User: The target is threonylcarbamoyl-AMP synthase from Stenotrophomonas maltophilia: MKELTLDSAVATLRAGGVIAYPTEAVWGLGCDPSHEAAVHMVLRLKQRPIEKGMILVAADLAQLEGWVRLQALPDARQRAVLASWPGANTWILPAGPRAQPWVTGEHSGIAVRISAHPLVAELCRAWGGPLVSTSANLAGEPPARRREELDPRLLRLLDGILDGETGGLAQPTPIRDALSGNVLRS

The starting nanobody is: EVQLVESGGGVVQPGGSLRLSCAASGFTFSLYGMAWYRQAAGIERELIASIYRRGITEYVDSVKGRFTISRDNSENTMYLQMNSLRAEDTGLYYCARIEDDGPYYDYWGQGTLVTVSS

Where does it sit?

Reply: All structures and binding outcomes here are computed, not measured. The binder's CDR2 lies against the target loop G140 to P143. Its CDR3 reaches the target's basic K46, R48, K52 and R185, the strand residues T134 and S135, and a largely hydrophobic patch around I55, I92 and H107.

User: What does E58W+Y104V do?

Reply: In CDR2, E58 grazes target P142, while Y104 in CDR3 rests on target I92, H107 and L184. Predicted affinity increases slightly, making this the running best. W58 finds no lasting contact, V104 meets target K52, and the backbone of binder P103 hydrogen-bonds to target H107. The smaller valine may let the loop settle differently.

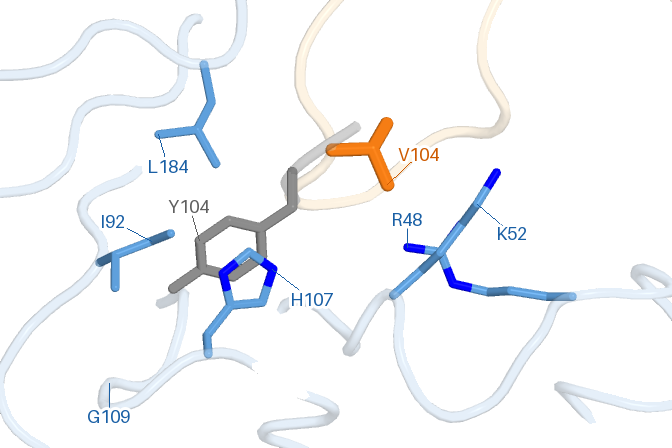
Y104V, with the old side chain gray, the new one orange and target residues blue, including K52, I92, H107 and L184. These views use one predicted model apiece and draw its polar contacts as dashes; some don't hold up in repeat predictions, and the text doesn't count them.

User: And D106S?

Reply: D106 in CDR3 shares a backbone hydrogen bond with target L184. Predicted affinity is essentially unchanged, so the running best stands. Serine keeps that bond and adds another to the same backbone, suggesting the main chain matters more here than the charge.

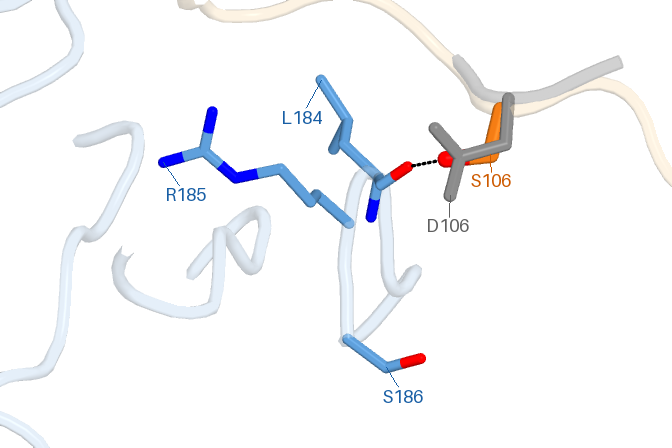
D106S beside target L184, R185 and S186.

User: What about R53Y?

Reply: R53 in CDR2 hydrogen-bonds to the backbone of target A139 and G140. The mutation is predicted to impair binding. Tyrosine still touches G140 but loses both bonds, perhaps because a rigid ring fits this loop less well than a flexible, basic chain.

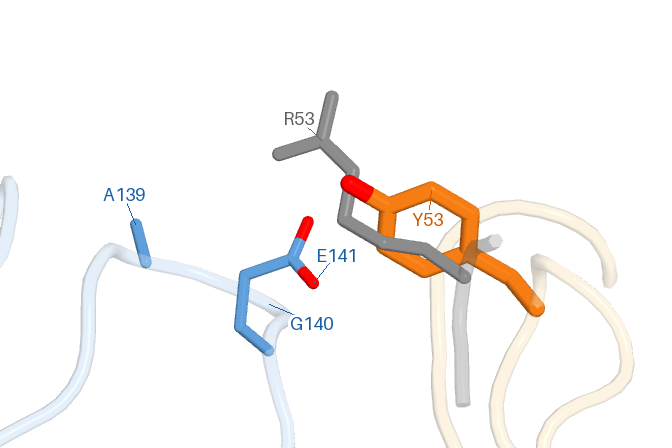
R53Y beside target A139, G140 and E141.

User: What happens with V104Y?

Reply: V104 leans on target K52. With tyrosine back, predicted affinity decreases. The ring regains target I92, H107 and L184, but binder P103 loses its bond to H107 and binder D100 its salt bridge with target R48. Those losses may outweigh the added packing, and the result supports crediting valine for the earlier gain.

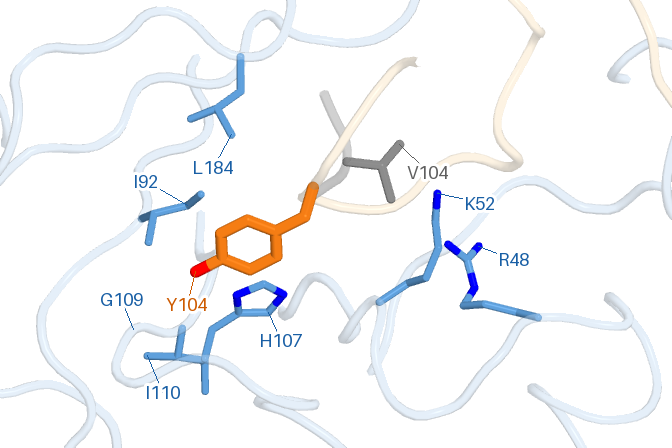
V104Y among target K52, I92, H107 and L184.

User: And R53Y+D101Y?

Reply: R53 holds the backbone of target A139 and G140. D101 in CDR3 hydrogen-bonds to target R48, T134 and S135 and pairs with R185. Predicted affinity decreases sharply, and no reliable pose emerges. Losing the aspartate's polar contacts probably compounds the cost of R53Y.

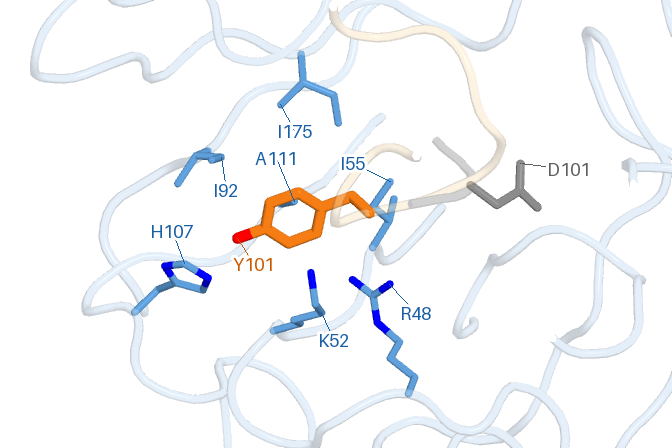
D101Y, with the old binder overlaid on the new pose, near target R48, K52, I55 and H107.

User: How does R53K fare?

Reply: This replaces the same arginine at target A139 and G140. It is predicted to improve binding slightly and joins the running best. Lysine keeps both hydrogen bonds and also lies against target E141, an acidic neighbor that plausibly suits its flexible, positive side chain.

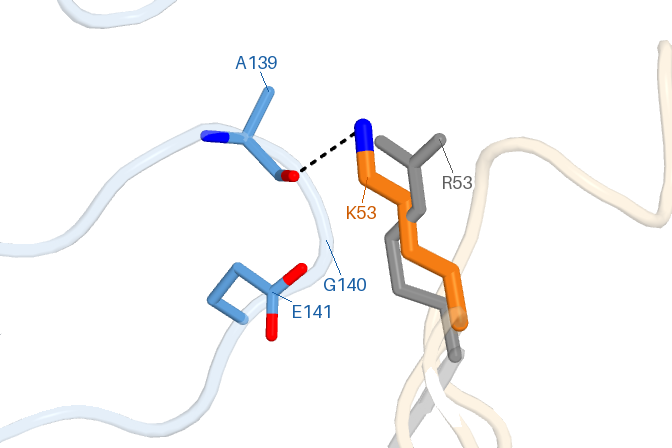
R53K beside target A139, G140 and E141.

User: What about G102S+P103G?

Reply: In CDR3, G102 only brushes target R48, I55, I175 and R185, whereas P103 nestles against G53, M54, I92, H107 and A111. The pair is predicted to impair binding severely. The pose shifts: S102 bonds to target R48 and R185, but G103 makes little contact and binder D101 loses its backbone bonds to target R48 and T134. Removing proline's rigidity and packing is a likely cause, though serine may contribute.

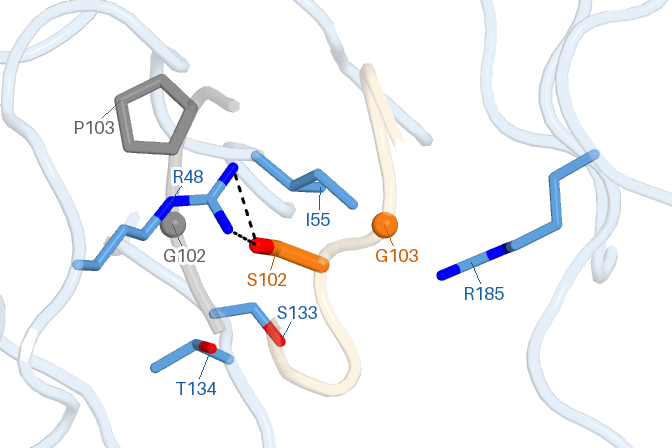
G102S+P103G, with the old binder overlaid on the new pose, near target R48, I55 and R185.

User: And Y52M+D106A?

Reply: Y52 in CDR2 lies across target E141, P142 and P143, while D106 now just skims L184 and R185. Predicted affinity decreases greatly, leaving no dependable pose. Aromatic rings stack well on prolines, so the tyrosine may be the larger loss, but this variant cannot separate the two.

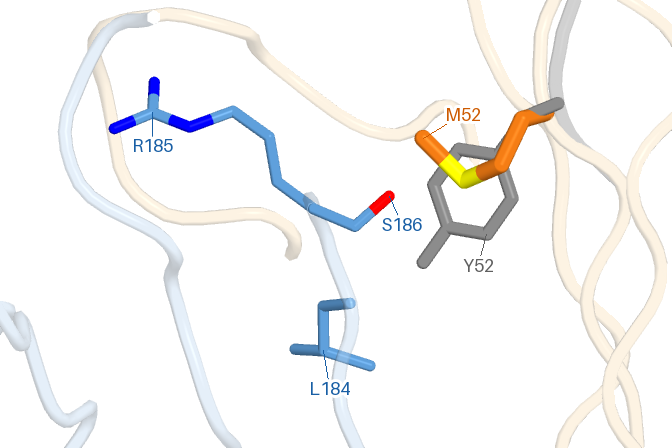
Y52M, with the old binder overlaid on the new pose, near target L184, R185 and S186.

User: What does Y52L+K53Y do?

Reply: Y52 covers target E141 to P143, and K53 bonds to A139 and G140. The variant is predicted to impair binding strongly, and its placement is uncertain. Changing both residues probably undoes CDR2's hold on this loop, although leucine's share is unknown.

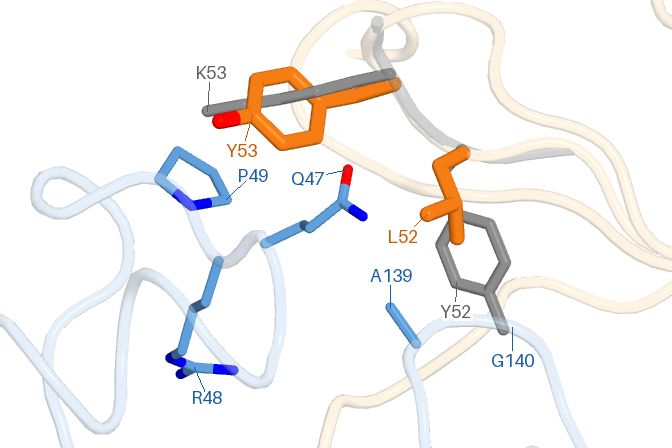
Y52L+K53Y, with the old binder overlaid on the new pose, near target R48, A139 and G140.

User: How about W58E+G102A?

Reply: W58 has no stable partner, and G102 sits loosely by target R48, I55, I175 and R185. Predicted affinity increases greatly, and both mutations enter the running best. E58 grazes target P142 and R145, while A102 presses against R48 and K52. Binder D100 trades its salt bridges for hydrogen bonds to target R48, N137 and G140. Alanine's methyl may fill a small gap and steady the loop, though neither mutation is tested alone.

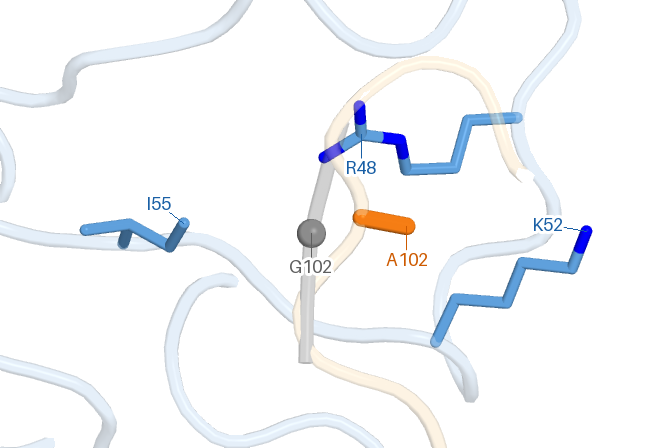
G102A beside target R48, K52 and I55.

User: And V104G+Y105F?

Reply: V104 touches target K52, and its CDR3 neighbor Y105 lies along N182, V183 and L184. Predicted affinity stays about level, so neither mutation is kept. G104 makes only faint contact, and F105 retains just L184. Binder D100 regains salt bridges with target K46 and R48, which may offset the lost packing.

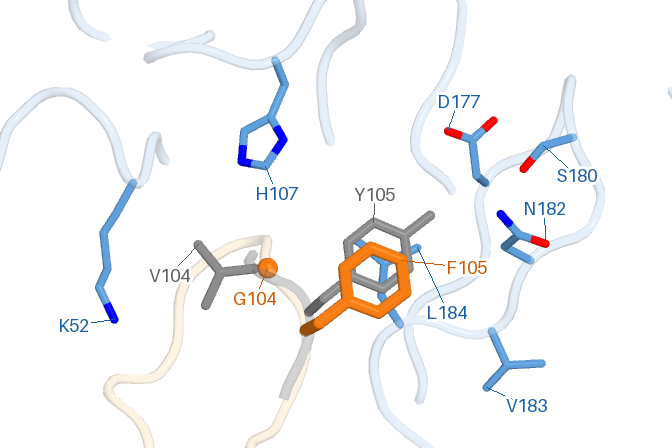
V104G+Y105F among target K52, H107, N182, V183 and L184.

User: What does D101Y do alone?

Reply: D101 sits on target T134 and S135, bonds to the S135 backbone and forms a salt bridge with R185. Predicted affinity decreases steeply. Tyrosine reaches further, to target I55, S133 and R113, but lacks the salt bridge and the S135 bond. Extra packing apparently cannot replace those polar contacts.

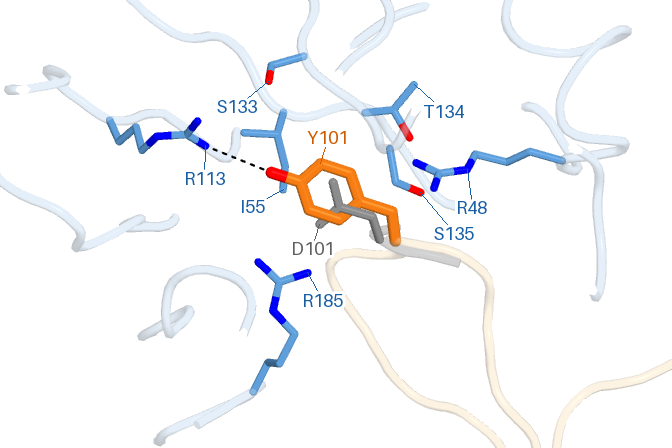
D101Y among target I55, R113, T134, S135 and R185.

User: And D101S?

Reply: The same aspartate, held by target T134, S135 and R185, becomes a small polar residue. This is predicted to impair binding. Serine keeps only the T134 contact. Since both large and small neutral replacements cost predicted affinity, the carboxylate itself probably matters.

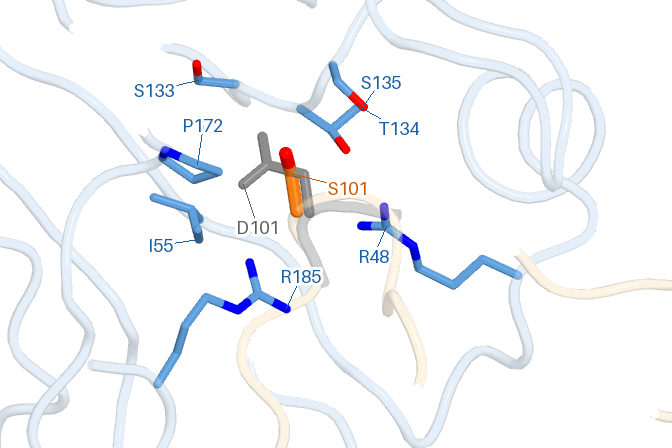
D101S near target T134, S135 and R185.

User: What about V104F?

Reply: V104 rests against target K52. Predicted binding hardly changes, and valine stays. Phenylalanine reaches target I92, H107, G109 and I110, while binder P103 loses its bond to H107, so the effects may cancel. Tyrosine's earlier penalty, in a different background, therefore does not extend to every aromatic ring.

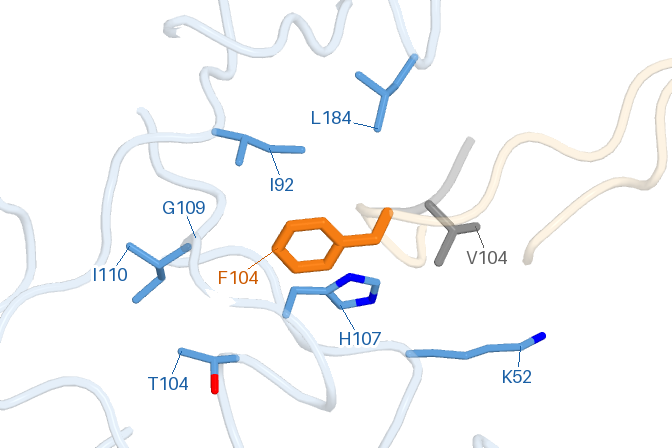
V104F among target K52, I92, H107, G109 and I110.

User: How does A102Y fare?

Reply: A102 is tucked against target R48 and K52. The mutation is predicted to impair binding greatly. The pose shifts, and tyrosine occupies target G53, M54, I55, I92, H107 and A111, much of the surface used by binder P103. The ring seems too large for alanine's niche.

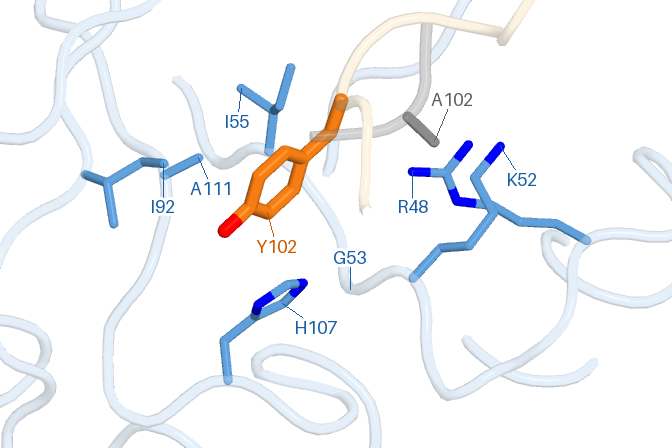
A102Y among target R48, K52, I55, I92 and H107.

User: And A102G+D106E?

Reply: A102 contacts target R48 and K52, and D106 pairs with the L184 backbone. Predicted affinity decreases. E106 keeps that bond and adds contact with target R185, whereas G102 scarcely reaches its neighbors. The missing methyl is the likelier cause, although glutamate's effect is not isolated.

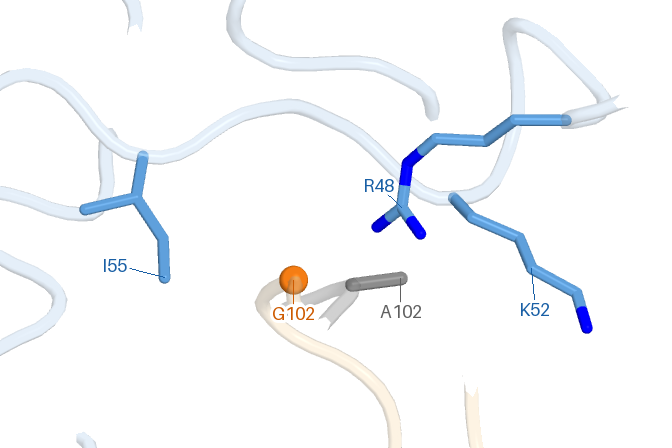
A102G beside target R48, K52 and I55.

User: Which design comes out best overall?

Reply: The one carrying R53K+G102A+Y104V, with position 58 back to glutamate. Its interface is confidently modelled, and its predicted affinity is far above that of the start.

Its sequence is: EVQLVESGGGVVQPGGSLRLSCAASGFTFSLYGMAWYRQAAGIERELIASIYKRGITEYVDSVKGRFTISRDNSENTMYLQMNSLRAEDTGLYYCARIEDDAPVYDYWGQGTLVTVSS

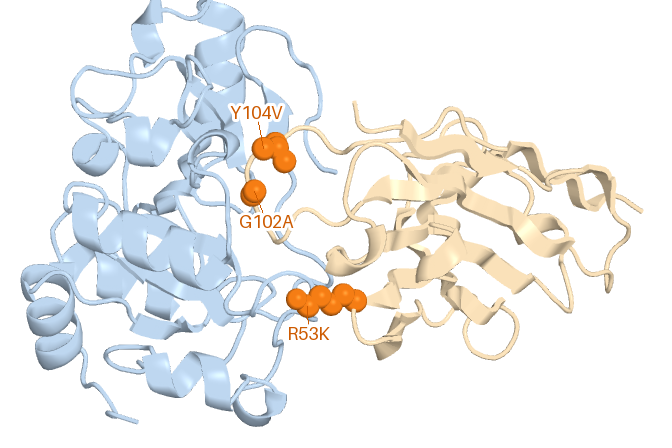
The final complex, with the target pale blue, the binder pale orange and side chains that differ from the start as orange spheres.

User: What does this target want from a binder?

Reply: In CDR2, the predictions favor an aromatic Y52 over target P142 and P143, and a flexible, basic residue at 53, with lysine slightly ahead, bonding to the A139 and G140 backbone. In CDR3, they favor an acidic D101 facing target S135 and R185, a small alanine at 102 against R48 and K52, and a rigid P103 on the patch around I55. The cases for Y52, P103 and alanine over glycine rest on paired mutations.

Binder position 104 is more tolerant, with valine and phenylalanine about equal, and 106 seems to act mainly through its backbone. The predictions argue against tyrosine at 53, 101, 102 or 104, and against trading well-placed hydrogen bonds or the charge of D101 for more bulk.